A tryptophan, the second of an adjacent pair in a helix, is the most distinctive residue at this site on a bacterial VapC toxin family PIN domain ribonuclease. The binder is a nanobody, numbered sequentially along its chain, as is the target. All structures and outcomes here come from computational prediction, and real binding may differ.

Target sequence: MIVLDTHTLLWWIDASAPLPVKATKIIKQAIQKKSLYISAMSFWEIAMLHKKGRLALSLEIHTWVEKVLLLPSLHIIDPTPSILINSLQLQGLSPDPADRIIVATALKLGFPLVTKDQAITSSGVVKTIWD

Starting nanobody: QVQLQESGGGLVQPGGSLRLSCAASGTIDIFSQMGWYRQAPGKERELVASIFADLFIKYAESVEGRFTISRDNVKNTLYLQMNSLKPEDTAMYYCRDRFDDSWGQGTQVTVSS

This is the structural model for those sequences.
């Protein structure tokens, strides 16, 4: 059972980005067990980056999201009041609200976060998987 | 492991068309990310087109509008329809299954006047 950060979700869908063997293996296992999770905040982050011209999508954004929601092994976790409050209590993380909410989501679920982000990994706040 | 075999390459004039095929030895997982890559001499291998779960298709900017990726899950075959070919499309073309980290042997495409 795993949570993907926003970057990992995009790299999983986009073949041009490298995924290490370990991350690929754990994602494949999570798909088979229907235990792949993302925070709904990843969609906000994608939409924000797309609006700012920092992320190109192959489809119009609403259509792109609709297709992600069709992936049958993927669970979307909405930020609850407790997730939102707890995200502000995390020490040693970037002030970026999306990162904080994604990490707080992984902590509430008790699942590791699949992320390349060294600031998240070195913080020790959540168990991470990459390589 | 899935074994991949490309075919359909060849010599073609600028403006011509080719259709590449990639046959798989077994069932391709419907959640597998399949793609076509190419490598010109002296260059790194680059993504040309990818297809994921029959829902997401991506093209390199240099081929968008000219190439079409598709997949036949009954035949376990990946296709690349290449139209309006240009000399810069000359490369060895490879098929990849990203989840199994499987590559084909490649098929040469040469576009020359």

## Variant 1: F31L and F99L

Leucine replaces phenylalanine in both CDR1 and CDR3. The old contacts are unknown because the starting design cannot be placed reliably. The variant ranks higher and becomes the current lead. Binder L31 lies against target W12, I31, L71, P72 and S73, while L99 meets target K28. Smaller hydrophobic side chains may fit more easily, though neither swap can be credited alone.

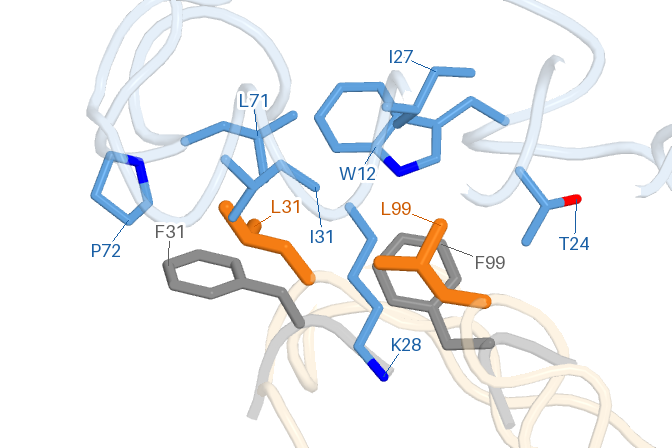
F31L and F99L near target W12, K28, I31 and L71, with old side chains gray, new ones orange and target residues blue. Here and below, any dashes link polar atoms that lie close in one sampled model; the description keeps to bonds found in a majority of the models.

## Variant 2: R98Y

In CDR3, R98 hydrogen-bonds to the backbone of target W11 and A17 and touches L19. With tyrosine, predicted affinity is higher, and the swap is kept. Y98 preserves those interactions and adds contact with target W11, W12 and A15, while binder L99 now reaches W12. The ring probably covers this nonpolar surface better, with its hydroxyl available to the backbone.

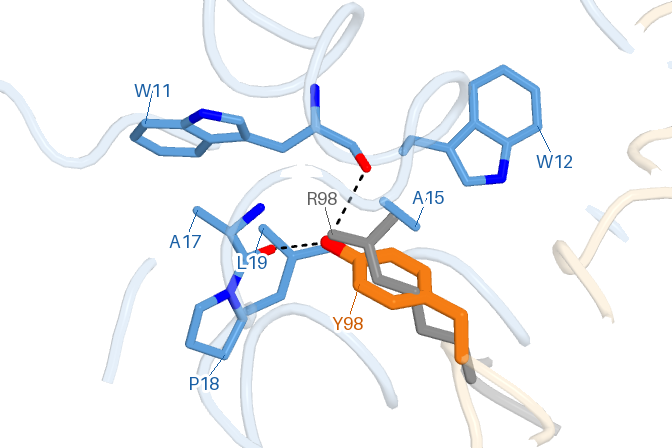
R98Y beside target W11, W12, A15, A17 and L19.

## Variant 3: S32D

S32 in CDR1 has no lasting contact with the target. Aspartate underperforms in silico and is dropped. It makes no stable contact either, but binder Q33 and K58 lose hydrogen bonds to the backbone of target D14. The added charge may disturb the loop indirectly.

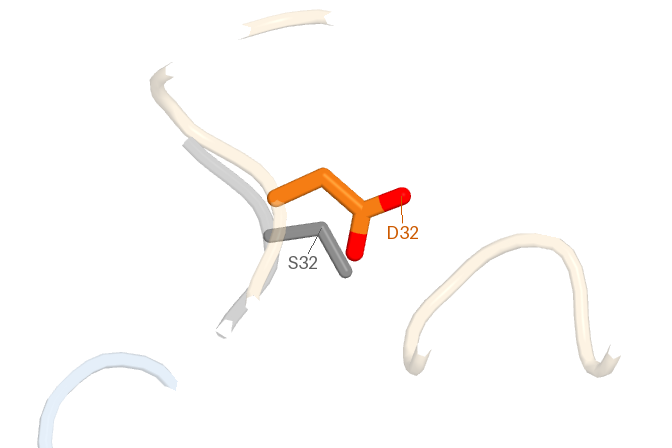
S32D, with no target residue close enough to draw.

## Variant 4: L31W and L99M

Binder L31 touches target W12, I31 and P72 and hydrogen-bonds to W12 through its own backbone. L99 contacts target W12, T24, I27 and K28. The double swap ranks far lower and is discarded. Both new residues lose W12, M99 also loses I27, and binder Y98 loses W11. The bulky indole, the flexible methionine or both may spoil the fit around the target's tryptophans.

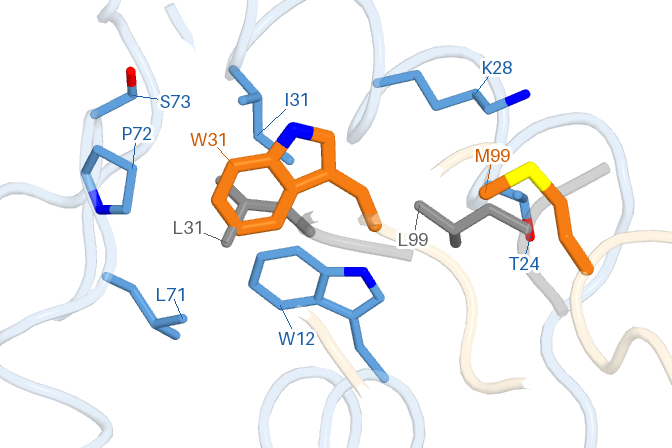
L31W and L99M near target W12, T24, K28, I31 and P72.

## Variant 5: F52G

F52 in CDR2 rests against target W12, I13 and L71. Glycine is expected to hurt badly, so phenylalanine stays. No reliable binding arrangement emerges, suggesting that the ring is a hydrophobic anchor.

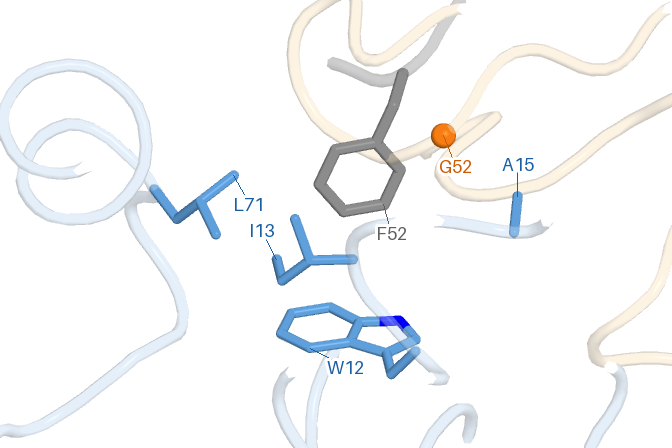
F52G with target W12, I13 and L71.

## Variant 6: L99I

This swap exchanges the leucine touching target W12, T24, I27 and K28 for its isomer. Predicted affinity is much lower, and the current lead stands. The nanobody's placement becomes uncertain. Isoleucine branches closer to the backbone, so shape probably matters here as well as hydrophobicity.

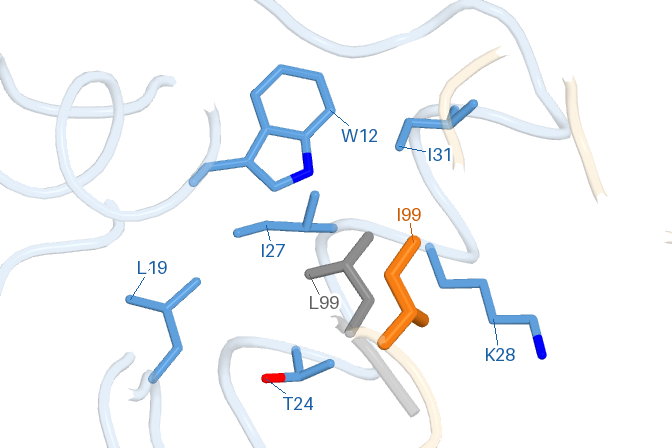
L99I among target W12, T24, I27 and K28.

## Variant 7: Q33R and D100E

Q33 in CDR1 hydrogen-bonds to the backbone of target I13 and D14 and touches A15. D100 in CDR3 forms a salt bridge with target K28. The pair ranks lower and is not kept. E100 retains the bridge, but R33 loses the D14 bond, and binder L31 and Y98 lose bonds to target W12 and W11. Either longer side chain could be displacing its neighbours.

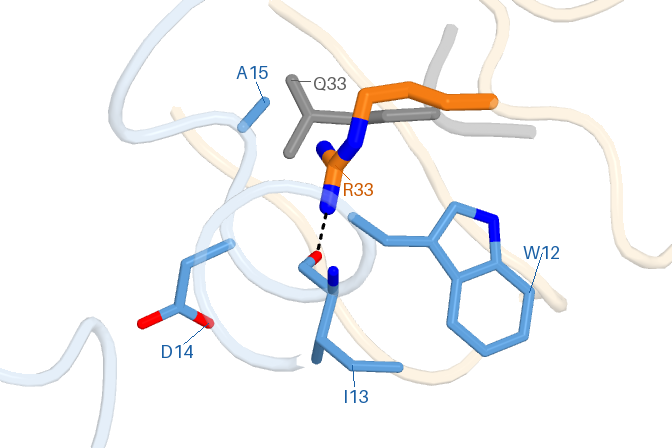
Q33R near target W12, I13, D14 and A15.

## Variant 8: D29S and D101N

D29 in CDR1 only grazes target I31, and D101 in CDR3 has no persistent target contact. This variant outperforms the current lead in silico and replaces it. The contacts are essentially unchanged and do not explain the gain, though the removal of negative charge may contribute.

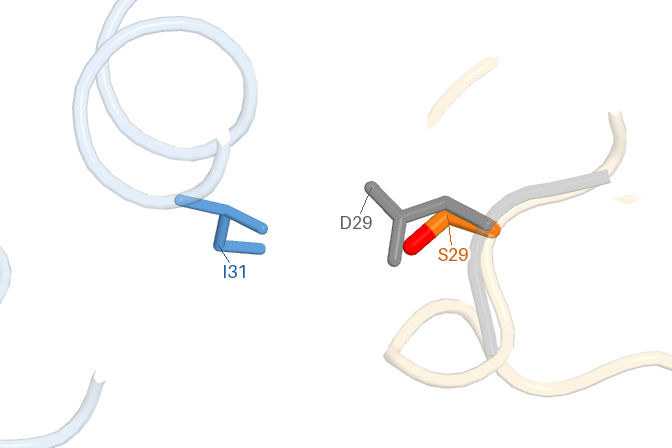
D29S beside target I31.

## Variant 9: Y98R and D100S

Y98 touches target W11, W12, A15 and L19 and bonds to the nearby backbone, while D100 pairs with target K28. Together the swaps are expected to hurt severely, and both are dropped. R98 forms additional backbone hydrogen bonds but keeps only L19 as a packing partner, and S100 cannot make the salt bridge. The extra bonds apparently do not offset the combined losses.

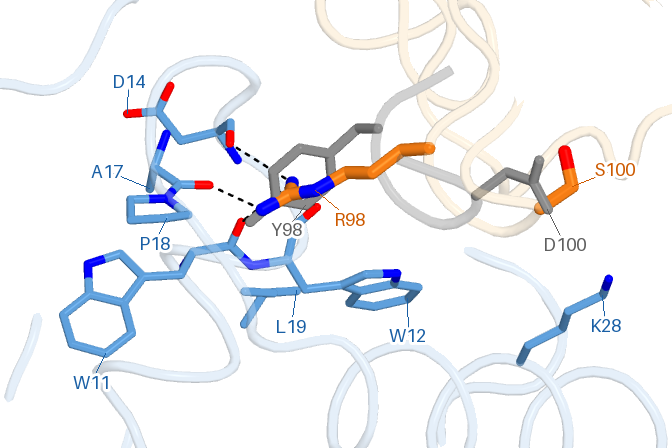
Y98R and D100S near target W11, W12, A17, L19 and K28.

## Variant 10: Q33W

In the current lead, Q33 bonds to the backbone of target D14 and touches A15. Tryptophan ranks far lower and is rejected. The complex no longer has a dependable geometry, plausibly because the indole is too large to sit beside this stretch of backbone.

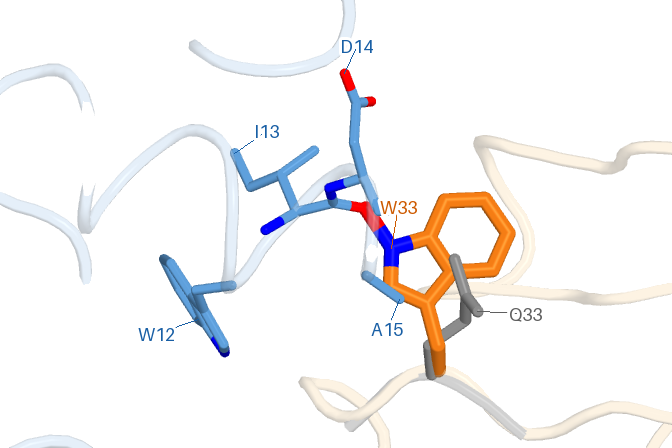
Q33W next to target I13, D14 and A15.

## Variant 11: F56I and Y98V

F56 in CDR2 contacts target I13, L59, W64 and K67, while Y98 occupies the patch from target W11 to L19. Predicted affinity is far lower, leaving the current lead in place. I56 retains only W64 and K67, and V98 merely brushes target T24. These shorter side chains seem unable to span the same surfaces, although their separate costs are unknown.

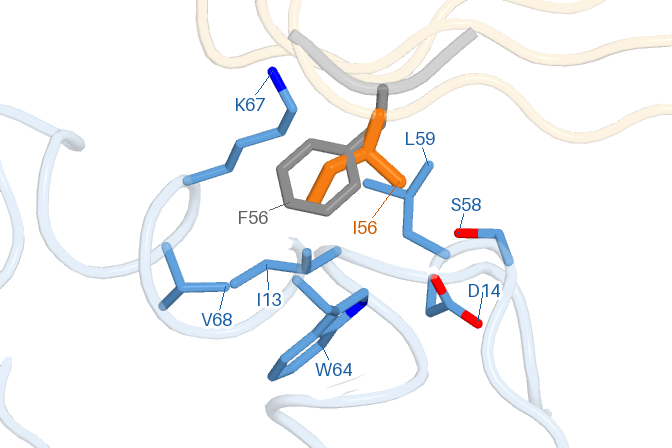
F56I near target I13, L59, W64 and K67.

## Variant 12: Q33N

The glutamine that meets target D14 and A15 is shortened by one methylene. The variant ranks much higher and becomes the current lead. N33 still touches A15 but now bonds to the backbone of target I13. That bond alone cannot explain the gain, since R33 also makes it, as Q33 does in an earlier lead. The shorter amide may make it with less crowding.

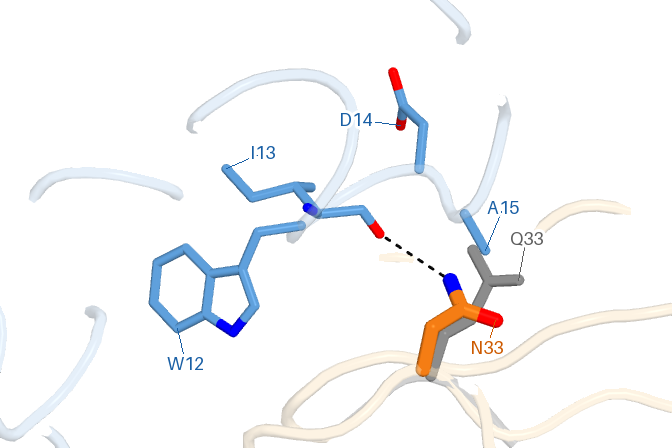
Q33N beside target I13, D14 and A15.

## Variant 13: N33T and Y98R

N33 bonds to the backbone of target I13, and Y98 lies against target W11, W12, A15, A17 and L19. The combination underperforms by a wide margin in silico and is set aside. T33 touches A15 without the hydrogen bond, and R98 again trades packing with the tryptophans for backbone bonds. Both losses may contribute.

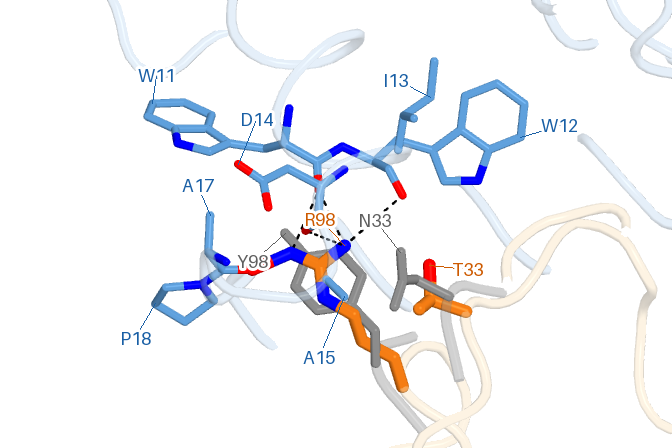
N33T and Y98R near target W11, W12, I13, A15 and A17.

## Variant 14: F52L

Leucine replaces the ring touching target W12, I13 and L71. The swap is expected to hurt greatly and is not adopted. L52 reaches only I13, and binder Y98 loses packing with W12. Binder L31, L55 and F56 pick up contact with target L71, but this apparently cannot replace a broad aromatic face.

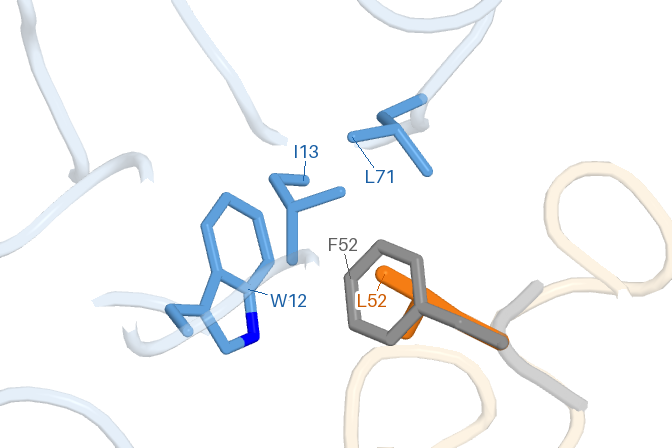
F52L with target W12, I13 and L71.

## Variant 15: L99I

Isoleucine is tried again, now alongside S29, N33 and N101, where L99 still touches target W12, T24, I27 and K28. It ranks far lower, so leucine remains. I99 reaches W12 and K28 but misses T24 and I27, consistent with its branching being a poor match for this helix.

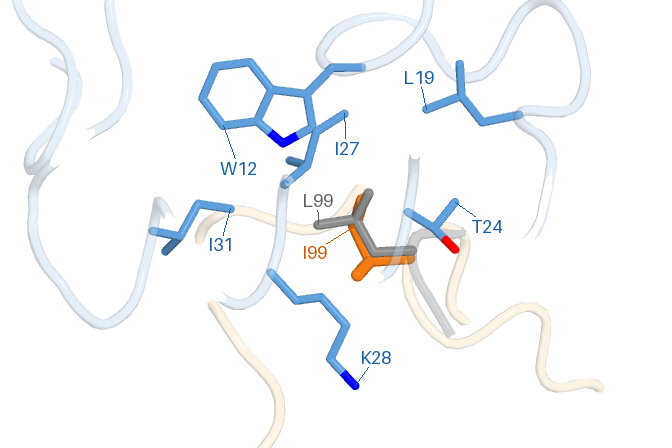
L99I beside target W12, T24, I27 and K28.

## What the target wants

The best design is variant 12, carrying D29S, F31L, Q33N, R98Y, F99L and D101N. It ranks far higher than the start, and its interface is predicted with confidence.

Final nanobody: QVQLQESGGGLVQPGGSLRLSCAASGTISILSNMGWYRQAPGKERELVASIFADLFIKYAESVEGRFTISRDNVKNTLYLQMNSLKPEDTAMYYCRDYLDNSWGQGTQVTVSS

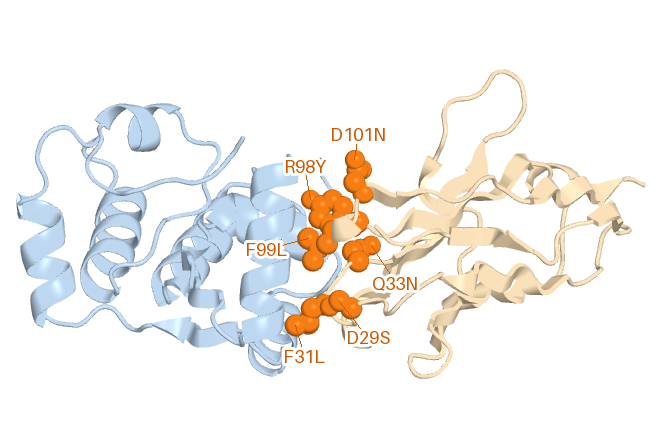
The whole final complex, with the target pale blue, the binder pale orange and side chains that differ from the start as orange spheres.

The predictions favor surrounding target W12 with closely fitted side chains from all three CDRs: leucine at binder positions 31 and 99, phenylalanine at 52 and tyrosine at 98. At 33 they favor asparagine, a short amide that bonds to the backbone of target I13.

Binder F56 covers the neighbouring hydrophobic patch around target L59, W64 and V68, and D100 supplies an acidic partner for target K28, although neither is varied alone. Binder L55, never varied, touches target K67 and L70. Neutral residues at binder 29 and 101 are favored as a pair.

The predictions argue against smaller side chains at binder 52, isoleucine at 99, tryptophan at 33, aspartate at 32, and giving up the ring at 98 for arginine's extra hydrogen bonds.